# Design review: a minibinder against a probable nicotinate-nucleotide adenylyltransferase

The surface covered by the binder was a patchwork of loops and helices, with aromatic side chains set among basic ones. It belonged to a probable nicotinate-nucleotide adenylyltransferase from unclassified Flavobacteriales.

Target sequence: MKQIGLFFGTFNPFHVGHKIIANYFYHHSSLEEVWFVVSPESPFKKNKKILDKNHRLNIIRQEILDVKYLKATDIEFDIIQPSYTIDTMVKLSEKYNHNFSIIMGADNLTHIHKWKNYEELLNSYHFYIYPRPGFEFNYSYSNITYMKEAPIVQISASSIRSYIKQGIDASFLVPHKAWNYIDKMNFYKK

Starting binder, 66 residues in three helices: GYEELEDLLVNAVEFAVKNGISREELKKILRKIMYSYLDEHYLQFMNKEEAIDDFLEMYEDLKAEQ

Here is the predicted structure of the unmutated complex.
């Protein structure tokens, strides 16, 4: 079975921080591929600053086209929202004969006990945890791997969107092919 | 649920704009709201720091409208 790490996110837009973390996990674990799992929508209906899901997916796919161990999936696009991580894992396991692991930040792990079916998630899947400033890692479980040497990346999608809106050059914060696509399409300028 | 958490976050943003609360102070308030509200539905698919940044963006937009 192929070993796949899943990196969940909105990616509005995808940025260098996402690519750095995904690449680090590929090179410092037994993962054979890392898949970006693109969220189809925001749960916050009053905040409407999210780019269309197909564009967010396409931005990632343009960037990773030449990177054989990176993929982007729309598996959540046909799930009734809000989607839950356990339901996504079930759907992926039904569609593929792969061994899926979950990549997440230490900030999300702190509250894993509040997730739908969190006990099943923890018992069924391996977790790869990247460090987050201000969040300590205290777990000692065989199915949780803390990547404590992973780069701490403090880049935010909202800062990128703000720079683009203001006409400030955001190209240093977005991988080159993803940036060319965003710029060509004039995304986030409004 | 999400509606209740969103109402709290929006109210914090609107309060900050109305009362001249700085972006930095609002960020602390939003973090406190976000991390004290432990709703299972919300926590499974959202990066809380990115969500906080999204509400700070709303704050900047509302300030610009004044």
């Amino acid at each position: 079975m192929k070993q796949i790490g899943l990196f969940f996110g909105t990616f509005n837009p995808f940025h260098v921080g996402h690519k750095i973390i995904a690449n680090y996990f590929y090179h410092h674990s037994s993962l054979e591929e890392v898949w970006f799992v693109v969220s189809p929508e925001s749960p916050f209906k009053k905040n409407k600053k999210i780019l269309d899901k197909n564009h967010r997916l396409n931005i990632i796919r343009q960037e990773i086209l030449d990177v054989k161990y990176l993929k982007a999936t729309d598996i959540e696009f046909d799930i009734i929202q809000p989607s839950y991580t356990i339901d996504t894992m079930v759907k992926l396991s039904e569609k593929y004969n792969h061994n899926f692991s979950i990549i997440m930040g230490a900030d999300n792990l702190t509250h894993i006990h509040k997730w739908k079916n969190y006990e099943e998630l923890l018992n069924s899947y391996h977790f790869y945890i990247y460090p987050r400033p201000g969040f300590e890692f205290n777990y000692s479980y065989s199915n949780i791997t803390y990547m404590k040497e992973a780069p701490i990346v403090q880049i935010s999608a909202s800062s990128i969107r703000s720079y683009i809106k203001q006409g400030i050059d955001a190209s240093f914060l977005v991988p080159h092919k993803a940036w060319n696509y965003i710029d060509k399409m004039n995304f986030y300028k409004k | 649920g999400y509606e209740e958490l969103e109402d709290l976050l929006v109210n914090a943003v609107e309060f900050a704009v109305k009362n001249g609360i700085s972006r930095e102070e609002l960020k602390k308030i939003l973090r406190k709201i976000m991390y004290s509200y432990l709703d299972e539905h919300y926590l499974q698919f959202m990066n809380k720091e990115e969500a906080i940044d999204d509400f700070l963006e709303m704050y900047e937009d509302l300030k610009a409208e004044q």

All structures and binding effects here were computed, not measured. Each round altered the best design so far, the incumbent, and changes were carried forward only where stated.

## Helix 3 and the loop before it

Round 1 made K48P+D54N. Binder K48 had grazed target N108 and H111, and binder D54 had formed a salt bridge with target R161. When the pair was introduced, predicted binding improved, and both changes were kept. P48 only brushed target N108, while N54 held target R161 through a hydrogen bond. Proline may have steadied the start of helix 3, but neither change was tested alone.

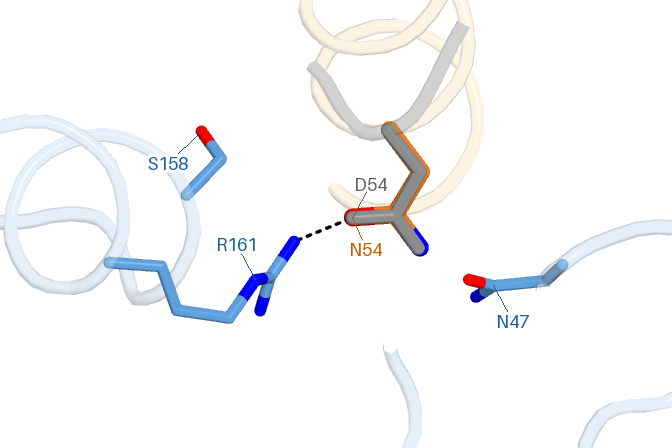
D54N near target N47, S158 and R161, with the old side chain gray, the new one orange and target residues blue. Only one of the repeated predictions is pictured each time, with dashes for its possible hydrogen bonds; some don't hold up in repeat predictions, and the text doesn't count them.

Round 2 made Y42G+Q44E in the loop, where the old residues had rested on target K114 and Y84, respectively. With these applied, modelled binding went up, giving a new incumbent. G42 scarcely reached target K114, while E44 lay against target Y84 and W115 and hydrogen-bonded to the backbone and side chain of target T85. Nearby, binder M46 reached target M104, and binder N47 gained hydrogen bonds to target F8 and N108. The carboxylate plausibly suited the threonine's donor groups, and glycine may have let the loop settle.

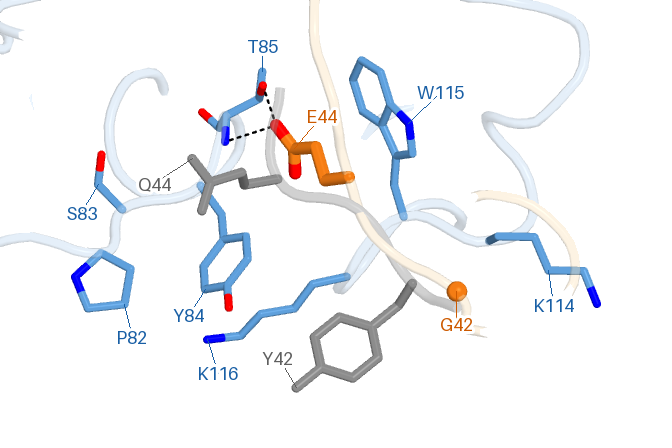
Y42G+Q44E with target Y84, T85, K114 and W115.

Round 3 tried M46K+M58Y. Binder M46 had nestled against target F8, M104 and W115, whereas M58 had no steady partner. The pair seemed to do little to predicted binding. The lysine kept target F8 and hydrogen-bonded to target T85, perhaps offsetting lost nonpolar contact. Y58 found no partner either.

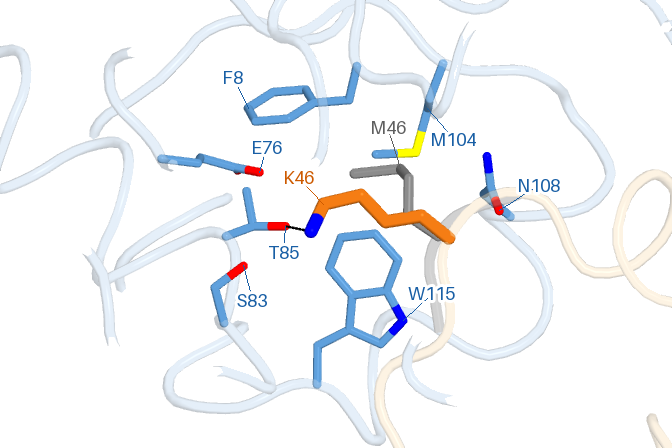
M46K among target F8, T85, M104 and W115.

Round 4 tried E44P, replacing the glutamate bonded to target T85. When it was introduced, predicted binding was greatly weakened. Proline still touched target Y84 and W115 but made neither hydrogen bond, suggesting that contact with the rings was not enough. It may also have constrained the loop.

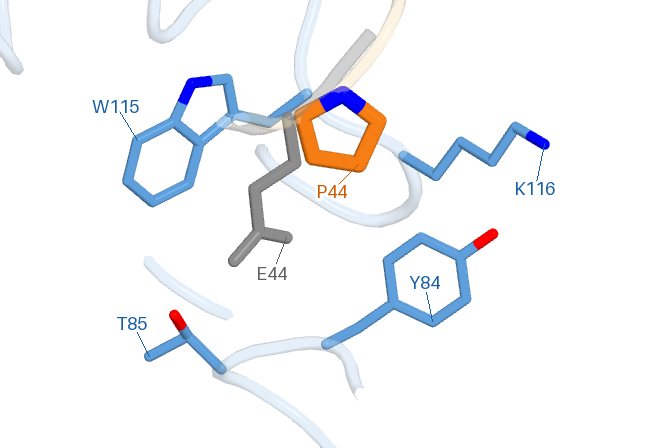
E44P beside target Y84, T85 and W115.

Round 5 tried D61E, at a residue salt-bridged to target K165. With it applied, computed binding stayed flat. The longer side chain paired with both target K49 and K165, but an extra bridge to a flexible lysine was probably worth little.

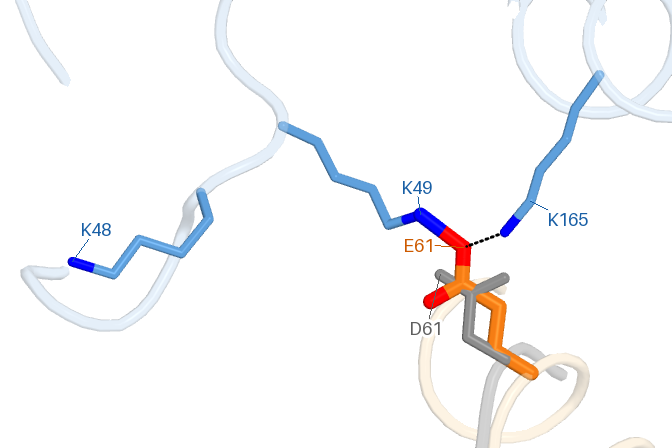
D61E near target K48, K49 and K165.

## The loop and its flanking helices

Round 6 tried Y35T+E44K. Binder Y35 had leaned on target F135, and E44 had engaged target Y84, T85 and W115. The pair seemed to hurt predicted binding badly, and no reliable placement of the binder emerged. Lysine could not accept the glutamate's hydrogen bonds, a likely cause, although losing the tyrosine ring may have contributed.

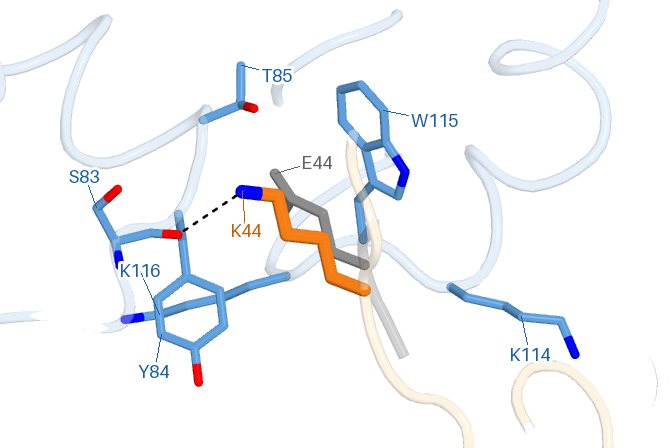
E44K with target Y84, T85, W115 and K116.

Round 7 tried M34D+P48S. Binder M34 had lacked a steady contact, while P48 by then sat against target D107 and N108. When these entered the incumbent, modelled binding weakened. D34 grazed target K114, S48 held nothing, and the binder shifted, pulling its L5 and L9 off target F44. Losing the proline's fit or charging helix 2 could each have been responsible.

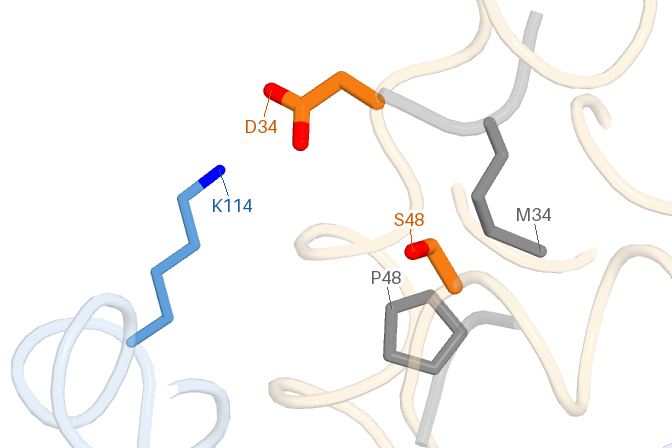
M34D+P48S near target K114, with the old binder laid onto the new pose.

Round 8 tried G42D+E49V. Binder G42 had skimmed target K114, and E49 had touched target D107, R132 and F135, its backbone bonding to the aspartate. With both applied, predicted binding fell sharply, leaving the binder's position uncertain. The loop may have needed glycine's freedom, or branched valine may have suited the helix poorly.

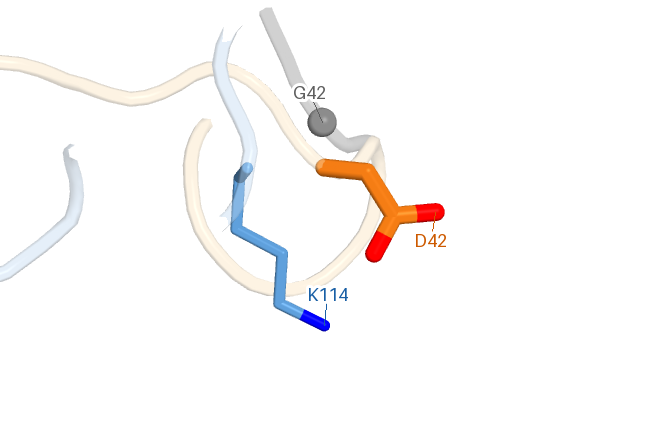
G42D near target K114, with the variant laid onto the earlier design's pose.

Round 9 tried E44Y, again at the partner of target T85. The change seemed to hurt computed binding severely. Tyrosine left target Y84 and T85 for target H111, K114 and W115, hydrogen-bonding to the histidine, while binder Y35, L38 and M46 each lost a contact. The ring apparently could not take over the carboxylate's site.

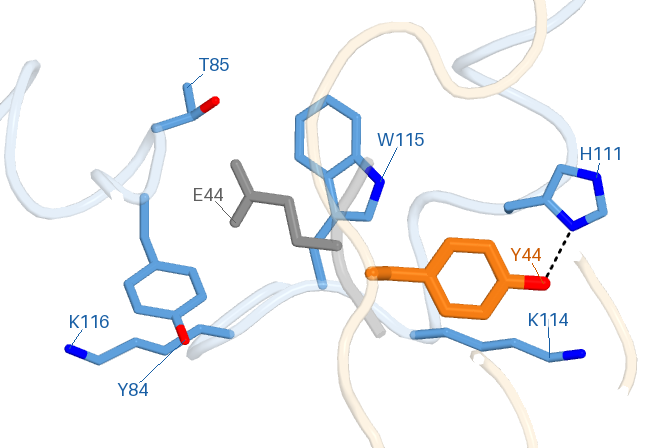
E44Y among target Y84, T85, H111, K114 and W115.

## Helices 1 and 3 and the edge of the loop

Round 10 tried D7E+N54D. Binder D7 had salt-bridged target K46, and N54 had hydrogen-bonded to target R161. When they were introduced, predicted binding weakened. Both new residues formed salt bridges with those same partners, yet binder L9 left target F44, and binder P48 and E49 lost interactions with target D107. The contacts at the changed positions did not explain the decline.

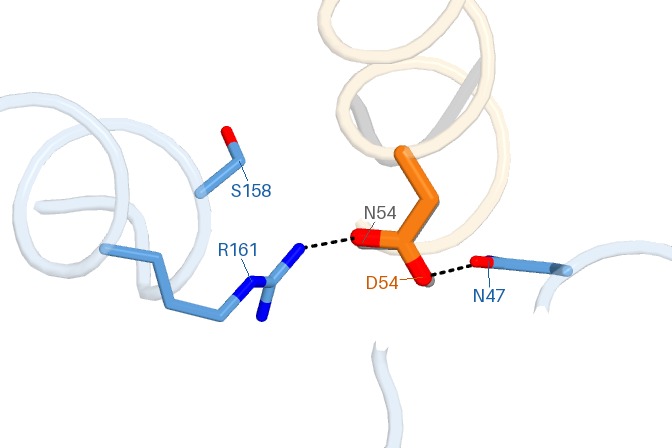
N54D near target N47, S158 and R161.

Round 11 tried E50S, where the glutamate had only brushed target T10 and F11. With it applied, modelled binding stayed level. Serine lightly touched target R132, suggesting that neither side chain contributed much.

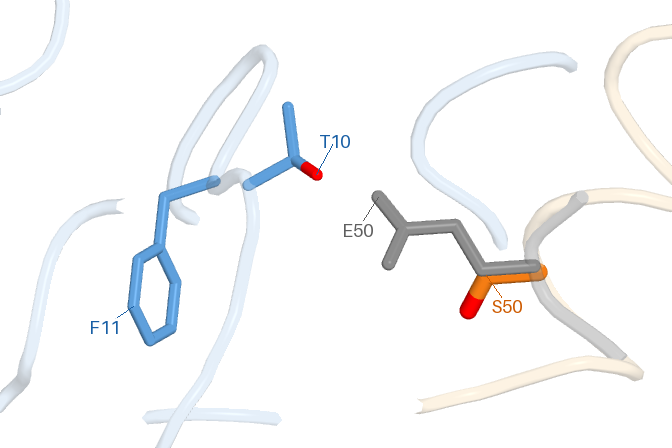
E50S beside target T10 and F11.

Round 12 tried D7E+A51V. Binder D7 had paired with target K46, and A51 had grazed target F44. The changes seemed to make no real difference to predicted binding. Valine settled against target F44, but binder L9 left that ring and E7 had no steady partner, so gains and losses may have cancelled.

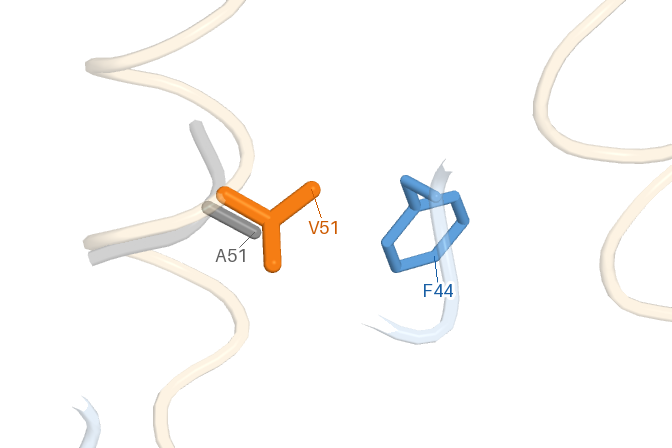
A51V beside target F44.

Round 13 tried E44I+D61G, replacing the partners of target T85 and K165, respectively. When both were introduced, computed binding was far weaker, with no dependable pose. Isoleucine's inability to hydrogen-bond through its side chain fitted the earlier results at binder position 44, though glycine could also have loosened helix 3.

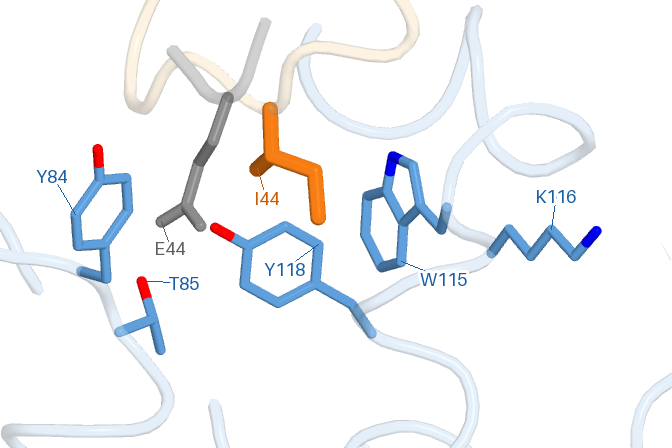
E44I with target Y84, T85, W115 and Y118.

Round 14 tried D7Q+E50V, at the bridge to target K46 and the light contact with target T10 and F11. With these applied, predicted binding dropped steeply, and the binder could not be placed reliably. The old contacts offered little explanation. Since serine had been tolerated at position 50, valine's branching or the lost charge at position 7 were possible causes.

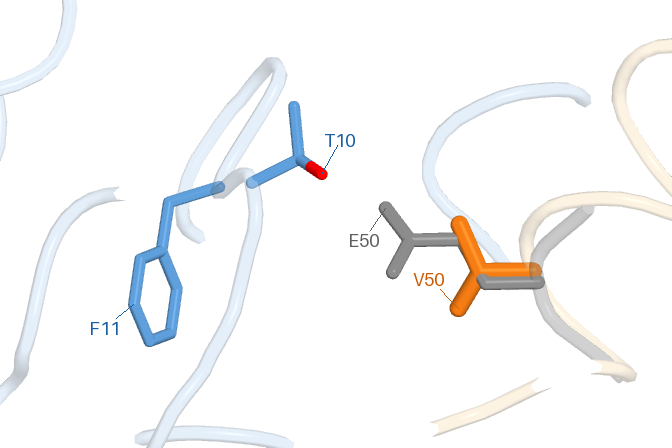
E50V near target T10 and F11, with the variant laid onto the earlier design's pose.

## The turn from the loop into helix 3

Round 15 made F45L, where the ring had lain against target P43 and F44. The change seemed to help predicted binding and was kept. Leucine retained only target F44, and binder L9 lost that contact, but binder E44 gained a hydrogen bond to the backbone of target K116, and binder N47 gained one to target N108. The smaller side chain probably let the loop seat more closely.

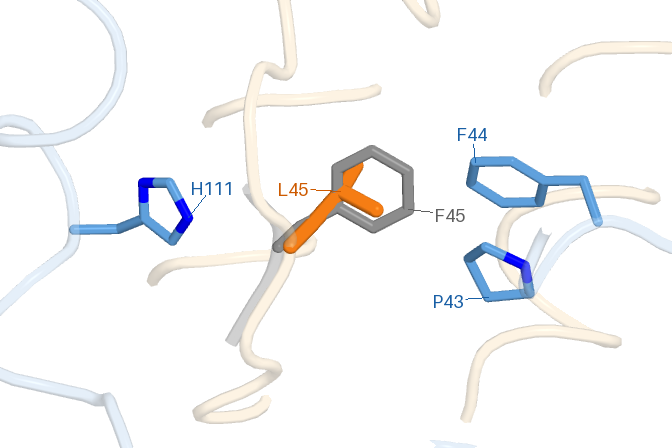
F45L with target P43, F44 and H111.

Round 16 tried P48R, at the proline resting on target D107 and N108. When it entered the incumbent, modelled binding weakened. Arginine lay on target H111 instead, binder L38 lost that contact, and binder E44 lost its bond to target K116. Together with round 7, this suggested that compact, rigid proline fitted here best.

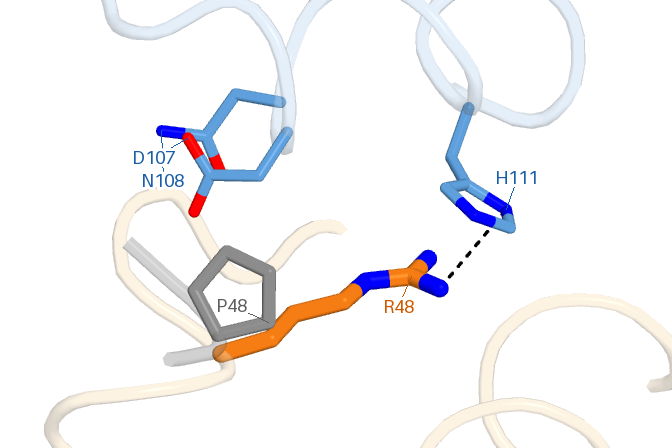
P48R near target D107, N108 and H111.

Round 17 tried G42P+E49D. Binder G42 had grazed target K114, while E49 had touched target F135 and bonded through its backbone to target D107. With both applied, predicted binding went down. P42 still skimmed the lysine, but D49 put its charge close to target D107, and several loop contacts disappeared. Repulsion, a stiffened loop or both were plausible reasons.

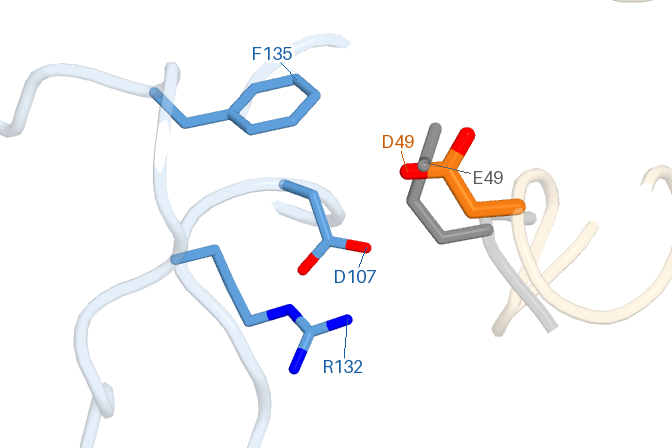
E49D near target D107, R132 and F135.

## The whole interface

The best design came from round 15 and carried Y42G+Q44E+F45L+K48P+D54N. It was predicted to bind far better than the start, with a confidently modelled interface.

Final sequence: GYEELEDLLVNAVEFAVKNGISREELKKILRKIMYSYLDEHGLELMNPEEAIDNFLEMYEDLKAEQ

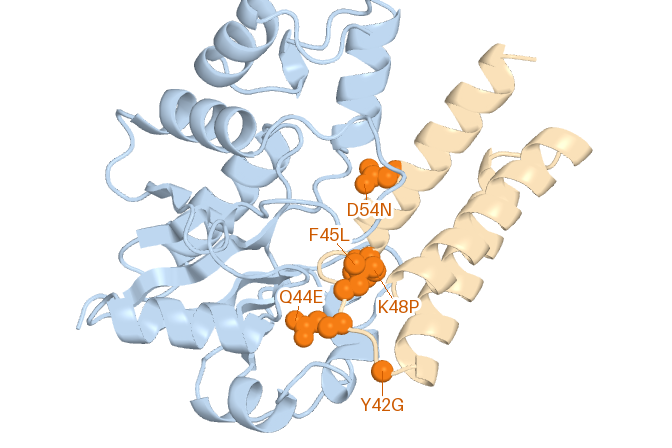
The final complex, with the target pale blue, the binder pale orange and side chains that differ from the start as orange spheres.

The predictions most clearly favored glutamate at binder position 44, hydrogen-bonded to target T85 and K116 beside target Y84 and W115. Around it they favored leucine at 45 against target F44 and proline at 48 against target D107 and N108. Binder M46 and N47 supplied nonpolar contact and hydrogen bonds, respectively, near target F8. Binder G42, E49 and N54 also looked worth keeping, although their evidence came only from paired changes.

Farther out, the favored design covered target F44 with nonpolar L5 and F55, and met the target's basic residues with acidic D7, E57 and D61. Binder positions 46, 50, 51, 58 and 61 accepted some substitutions without predicted gain, and extra salt bridges brought no evident benefit. The predictions argued against replacing binder E44 or P48 and, more tentatively, against aspartate or proline at 42, aspartate at 49, and valine at 49 or 50.